Substitutions in a nanobody designed against a Vagococcus elongatus DUF2969 protein

The starting design is a nanobody (VHH) of 124 residues, modelled with all three CDR loops against the DUF2969 domain-containing protein of Vagococcus elongatus. The structures and every change in binding described here come from computation, not from measurement.

Target sequence: MNEKEQAKVNKMSKNKNTNKNTEIEVKEFEINKEGKLIPCYELKVGKKIIGTLEETEPKKISVIMDGETAMVVKTVEEGIEAVIRQWNLFQ

Starting design: EVQLVESGGGLVQPGGSLRLSCAASGRTLSFLTSGWYRQAPGKGRELVAGINKILGDIGYADSVKGRFTISRDNAKNTLYLQMNSLRPEDTAVYYCAFRGKISANYEPELFDYWGQGTLVTVSS

Folding the sequences together gives this model.
Amino acid sequence: MNEKEQAKVNKMSKNKNTNKNTEIEVKEFEINKEGKLIPCYELKVGKKIIGTLEETEPKKISVIMDGETAMVVKTVEEGIEAVIRQWNLFQ
Amino acid sequence: EVQLVESGGGLVQPGGSLRLSCAASGRTLSFLTSGWYRQAPGKGRELVAGINKILGDIGYADSVKGRFTISRDNAKNTLYLQMNSLRPEDTAVYYCAFRGKISANYEPELFDYWGQGTLVTVSS
Repeated sequence: MNEKEQAKVNKMSKNKNTNKNTEIEVKEFEINKEGKLIPCYELKVGKKIIGTLEETEPKKISVIMDGETAMVVKTVEEGIEAVIRQWNLFQ
Repeated sequence: EVQLVESGGGLVQPGGSLRLSCAASGRTLSFLTSGWYRQAPGKGRELVAGINKILGDIGYADSVKGRFTISRDNAKNTLYLQMNSLRPEDTAVYYCAFRGKISANYEPELFDYWGQGTLVTVSS
């Protein structure tokens, strides 16, 4: 049965360096602010929003945690990493 | 609308190389968990390679380790699979896939977006 082979492959490809089976949903959307569309990204673990990113200008992404701008980063990837790092510290 | 378009498949002799591309549009997928799957005739769909750069996660099926390399070009929103030292048993339809999540779990049932597939045939 291929189920055993599939399970073995998935198990072997699983990266133990992540430390957890945490799953982070990323929703991408836009908000309209005075006629300007602002790209946004919402990160969730389960039903909890753990952070939001707003790309107000190219290479200027506001990282919003606990309802406040915690930092400004240059890439979406940096912002996602910052949110995940903060979430991991308070587990 | 999210669209994934695979390209780069074809007929190649054993020992040859191919590079598969998966161009994504409609959403930024560069930070999402992604992978390449393949399905040979009469068999189930199996993971070939998976990657999530945010998690530092990269993995390969044992059958392709050392021969295949998964990579990503974020500026082009494109996922790649470099396939070297191809063998007849690599013959399959290859699919790219993405999750709407950042995760180290690559079970195919959990993937939200799938390409149409590109055929790779390795035969002399």

Numbering is sequential along each chain and follows no antibody scheme. In CDR3, G100 and I102 form backbone hydrogen bonds with target V26 and I24, while R99 and S103 engage target E23. In CDR1, F31 lies against target V26, Y41, V76 and I80, where strands meet a helix, and T28 and S30 hydrogen-bond to target E28 and E77. I54 of CDR2 rests on that helix. Each mutant is compared with the parent sequence, the best design up to that point.

The first mutant changes D to S at position 57 and N to E at position 105, residues that graze target S13 and N15, and target E23, respectively. Predicted affinity decreases. S57 has no steady contact, and E105 lies near target E23, where like charges probably repel.

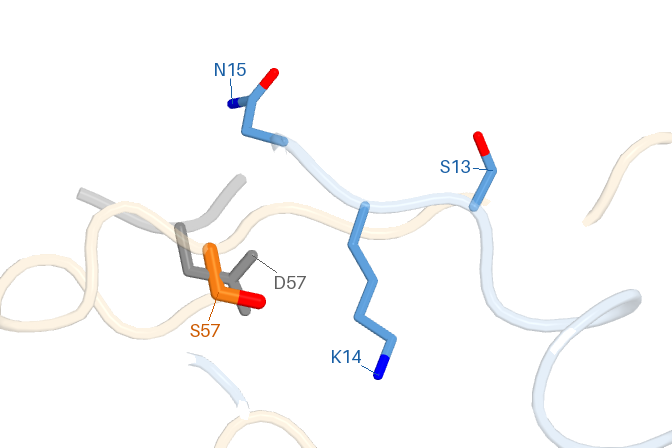
D to S at position 57 with target S13, K14 and N15; close-ups show the old side chain in gray, the new in orange and target residues in blue. Here and below, any dashes link polar atoms that lie close in one sampled model; a bond that most other predictions lack is treated as absent in the text.

D to S at position 57 is next paired with L to F at position 55, where the CDR2 leucine contacts target T18. This mutant comes out behind in the prediction. F55 meets target N19, the pose shifts, and S30 loses its hydrogen bond to target E77. The ring may fit poorly, although the shared substitution at 57 could also be responsible.

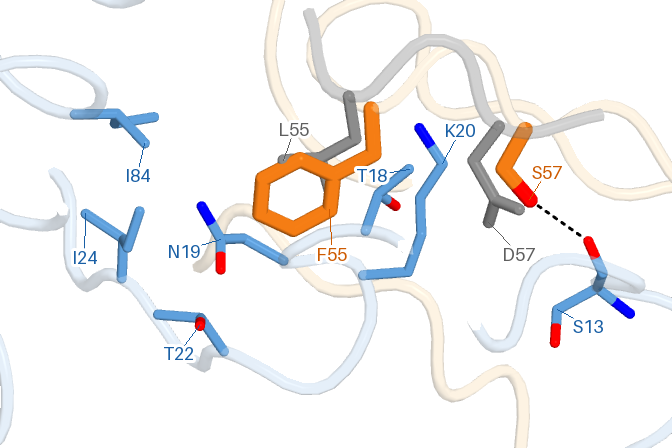
L to F at position 55 and D to S at position 57, with target S13, T18 and N19.

In CDR3, G to S at position 100 accompanies K to S at position 101. The glycine bonds to the backbone of target V26, and the lysine lies along target I24 and E25. Predicted affinity increases, and this becomes the parent sequence. S100 keeps the backbone bond and S101 only brushes the target. In the shifted pose, binder R27 gains a salt bridge to target E28 while T28 loses its hydrogen bond there. A smaller residue at 101 may let the loop settle better.

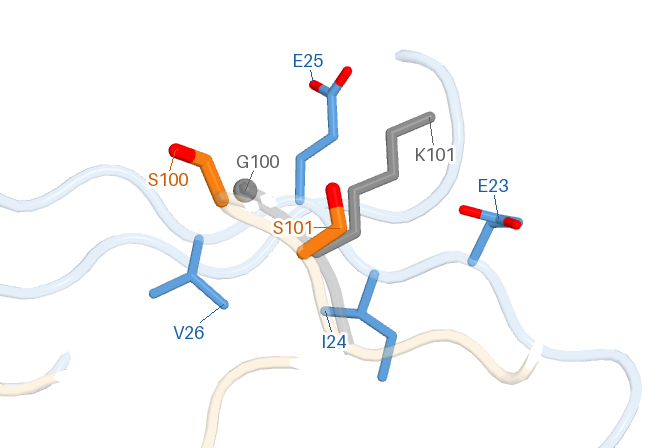
G to S at position 100 and K to S at position 101, with target E23 to V26.

F to K at position 31 replaces the ring against target V26, Y41, V76 and I80, and S to H at position 103 replaces a hydrogen-bond partner of target E23. Predicted affinity decreases sharply. No reliable pose emerges, so new contacts cannot be assigned, but a charge in that nonpolar patch is a plausible cause.

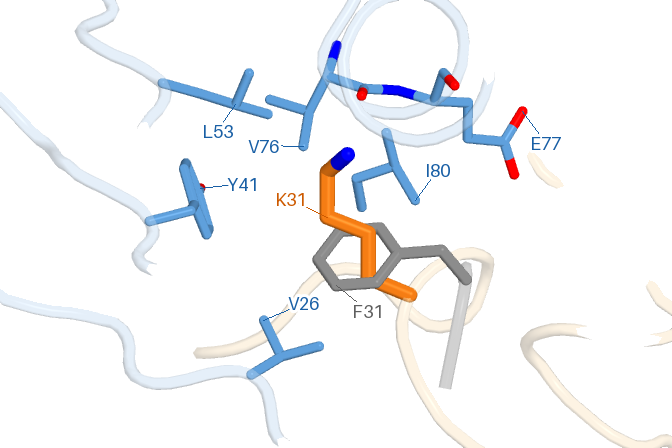
F to K at position 31, laid onto the earlier pose, with target V26, Y41, V76 and I80.

The same ring undergoes F to Y at position 31, together with S to N at position 100, which bonds to the target backbone. The prediction puts this pair behind. N100 preserves that bond, while Y31 hydrogen-bonds to target E28 but leaves target Y41. The hydroxyl may draw the ring out of its preferred seat.

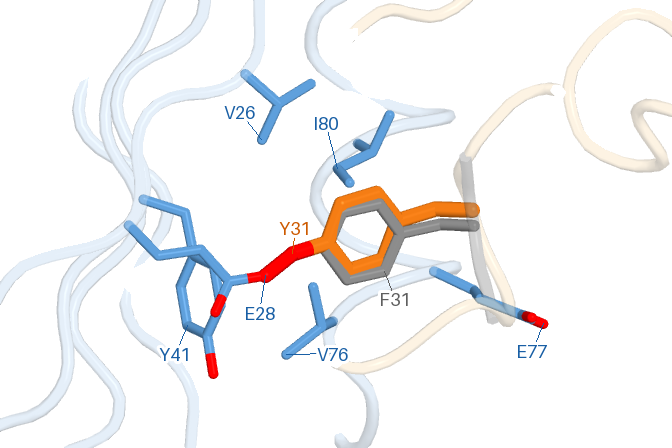
F to Y at position 31, with the old binder laid onto the new pose and target V26, E28 and Y41.

Another mutant combines I to E at position 54, which contacts target I80 and E81, with S to K at position 101, which skims target E23 to E25. Predicted affinity decreases. K101 regains its original packing, but E54 sits near target E81, and the R27 salt bridge and S100 backbone bond disappear. Charge repulsion probably contributes.

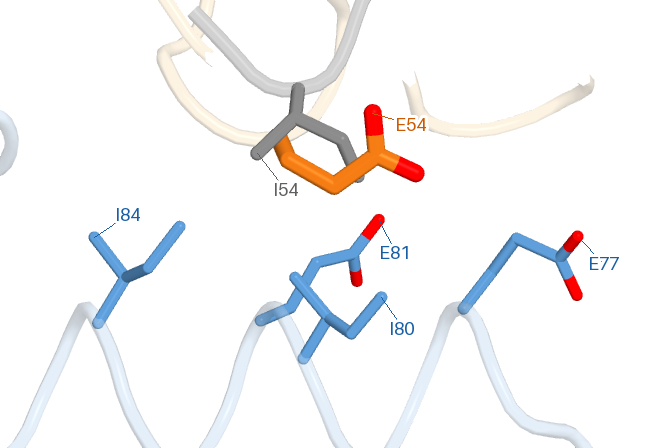
I to E at position 54, with target E77, I80, E81 and I84.

I to E at position 54, again at target I80 and E81, is then combined with T to I at position 28, which lightly touches target E28 and Y41. The mutant comes out far behind in the prediction. Binder I28 has no steady contact, F31 loses target Y41, and E54 reaches target I84 but remains near E81. The recurring like-charge pair suggests that an acid suits this helix poorly.

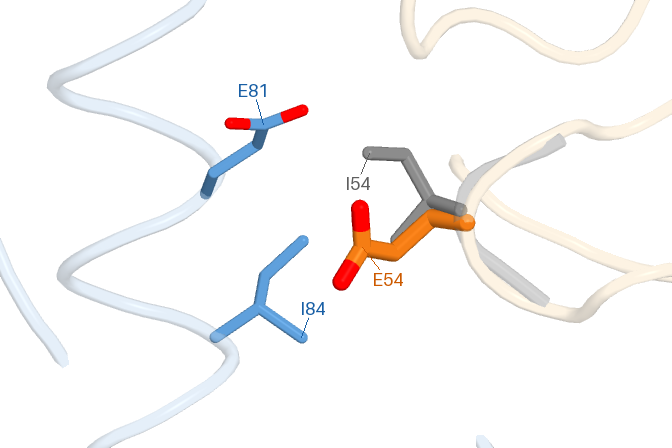
I to E at position 54, with the old binder laid onto the new pose and target E81 and I84.

S to H at position 30, currently without a stable contact, comes with I to M at position 54, beside target I80 and E81. Predicted affinity is essentially unchanged, and the parent sequence stays. H30 hydrogen-bonds to target E77, and M54 spans target E77, I80 and E81. The added contacts bring no evident benefit.

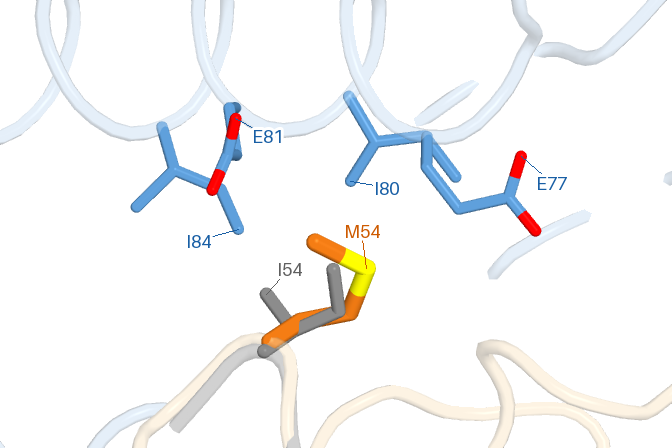
I to M at position 54, with target E77, I80, E81 and I84.

G to S at position 56, which has no steady contact, joins R to K at position 99, which forms a salt bridge with target E23. This mutant comes out ahead in the prediction and becomes the parent sequence. K99 retains the bridge, and S56 stays clear of the target. As the pose shifts, S101 hydrogen-bonds to target E23 and packs against E25, and I102 reaches target I84. The benefit may lie in this reseating of CDR3.

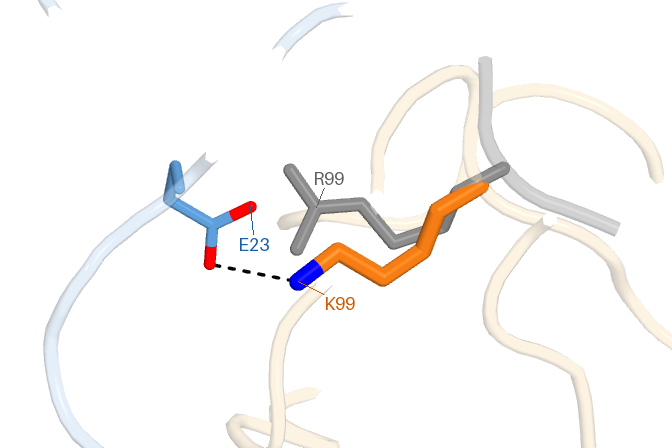
R to K at position 99, with target E23.

R to H at position 27 alters a light contact with target E28, and S to I at position 100 alters the residue bonded to target V26. Predicted affinity decreases. Both interactions persist, but S101 loses its packing against target E25. These small differences do not clearly explain the result.

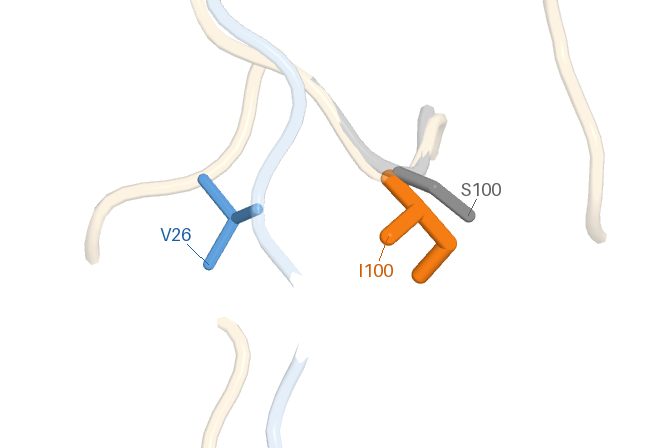
S to I at position 100, with target V26.

The next mutant carries L to R at position 32, S to K at position 101 and S to T at position 103. The leucine contacts target V26, and both serines hydrogen-bond to target E23. Predicted affinity decreases substantially. R32 and K101 form salt bridges with target E28 and E23, respectively, but K99 loses its bridge and T103 makes no hydrogen bond. The new charges seem a poor exchange for the earlier packing and polar network.

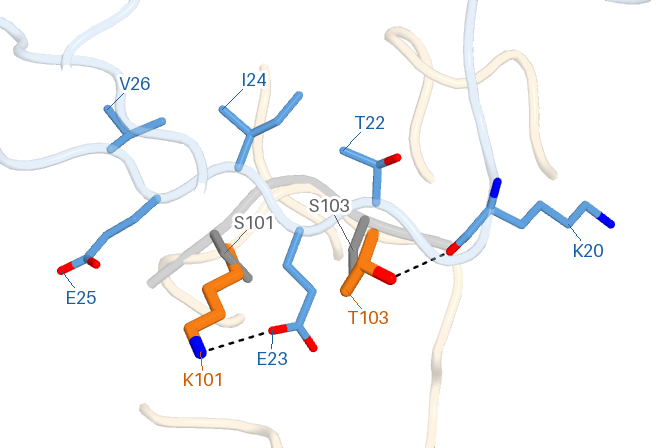
S to K at position 101 and S to T at position 103, with target E23, I24 and E25.

S to T at position 34, K to E at position 53 and L to I at position 55 all affect residues now lacking steady target contacts. Predicted affinity increases, and all three enter the parent sequence. Only I55 reaches the target, at F90. Elsewhere, S30 and S101 gain packing against target E77 and E23, while I102 leaves target I84. The new nonpolar contact may help, though its share is not isolated.

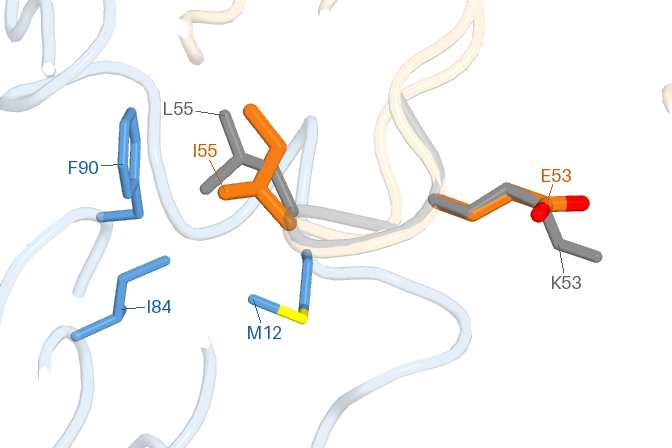
L to I at position 55 and K to E at position 53, with the old binder laid onto the new pose and target M12, I84 and F90.

I to V at position 54, against target E77 and E81, is paired with S to P at position 56, away from the target. The two designs come out level in the prediction, so the parent sequence is kept. V54 adds target I80 and I84, while R27 loses a hydrogen bond to the backbone of target V26. Gains and losses may cancel.

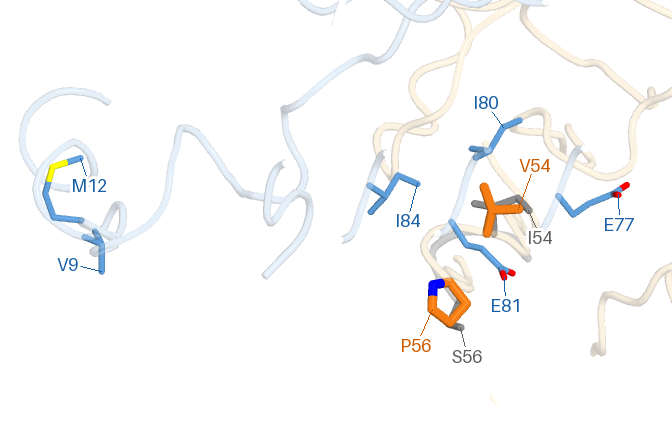
I to V at position 54 and S to P at position 56, with target E77, I80, E81 and I84.

S to K at position 30, I to L at position 55 and D to N at position 57 follow. The serine hydrogen-bonds to target E77, the isoleucine contacts target F90, and the aspartate has no steady partner. The mutant falls behind in the prediction. K30 forms a salt bridge with target E77, but L55 loses F90, consistent with isoleucine fitting better there.

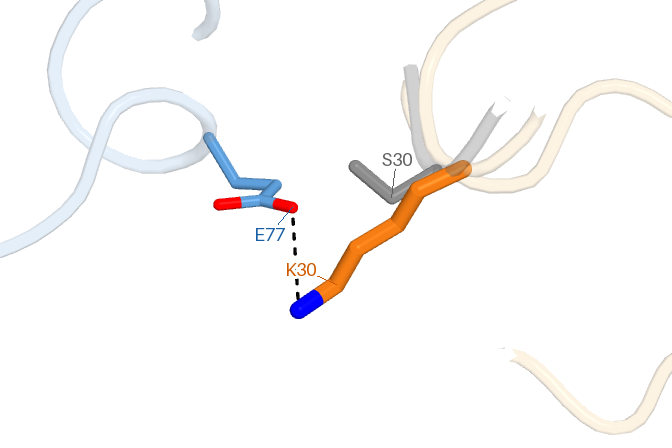
S to K at position 30, with target E77.

L to R at position 32, against target V26, returns with I to L at position 54, against target E77 and E81, and I to V at position 58, which has no steady contact. Predicted affinity decreases. L54 adds target I80, and S56 and A104 gain hydrogen bonds to target K20. However, R32 again trades target V26 for a salt bridge with E28, suggesting that the nonpolar contact is worth more.

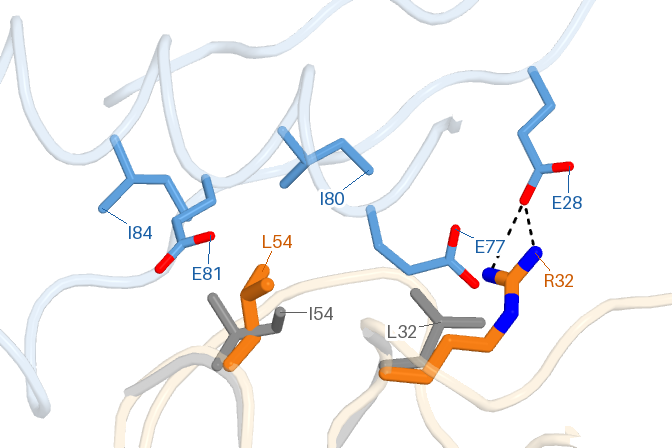
I to L at position 54 and L to R at position 32, with the old binder laid onto the new pose and target E28, E77, I80 and E81.

F to W at position 31 enlarges the ring in the nonpolar patch, and S to E at position 100 alters the residue bonded to target V26. Predicted affinity holds about steady, and the parent sequence remains. E100 keeps the backbone bond. W31 exchanges target V26 for E77, and R27 loses its bonds to target V26 and E28. The patch appears to accommodate a larger ring.

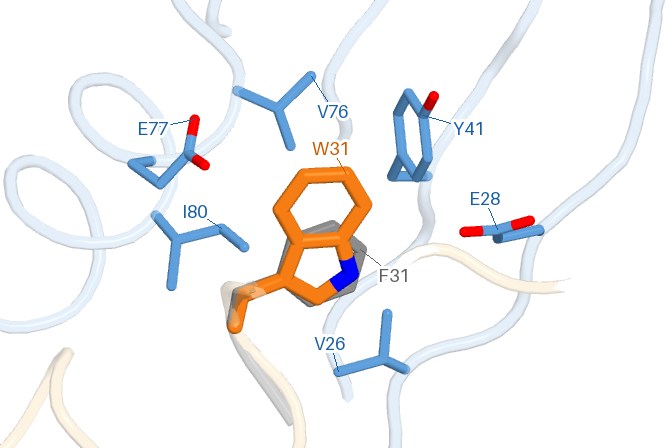
F to W at position 31, with target V26, Y41, V76, E77 and I80.

The best design overall carries T34, E53, I55, S56, K99, S100 and S101. It comes out far ahead of the starting design in the prediction, and its interface is modelled with confidence.

Final design: EVQLVESGGGLVQPGGSLRLSCAASGRTLSFLTTGWYRQAPGKGRELVAGINEIISDIGYADSVKGRFTISRDNAKNTLYLQMNSLRPEDTAVYYCAFKSSISANYEPELFDYWGQGTLVTVSS

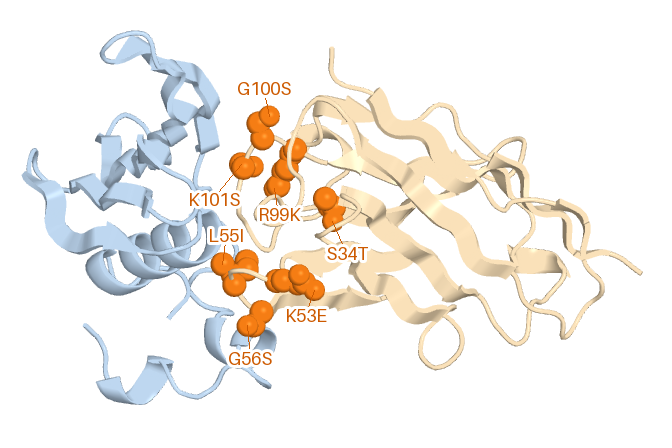
The final complex, with the target in pale blue, the binder in pale orange and side chains that differ from the start as orange spheres.

The predictions favor a binder that pairs its backbone with target I24 and V26 through positions 102 and 100, and surrounds target E23 with K99 and the small hydroxyl side chains of S101 and S103. They favor nonpolar packing beside this: F or W at 31 against target Y41, V76 and I80, L32 and I102 on target V26, I, V or M at 54 on the helix, and I55 on target F90. Binder R27 and S30 supply polar partners for target E28 and E77. Because substitutions come in groups, individual effects remain inferences, but the predictions argue against K or Y at 31, R at 32, K at 101, and acids at 54 or 105 near target glutamates. Even on this acidic surface, an added salt bridge is not predicted to pay when established contacts are lost with it.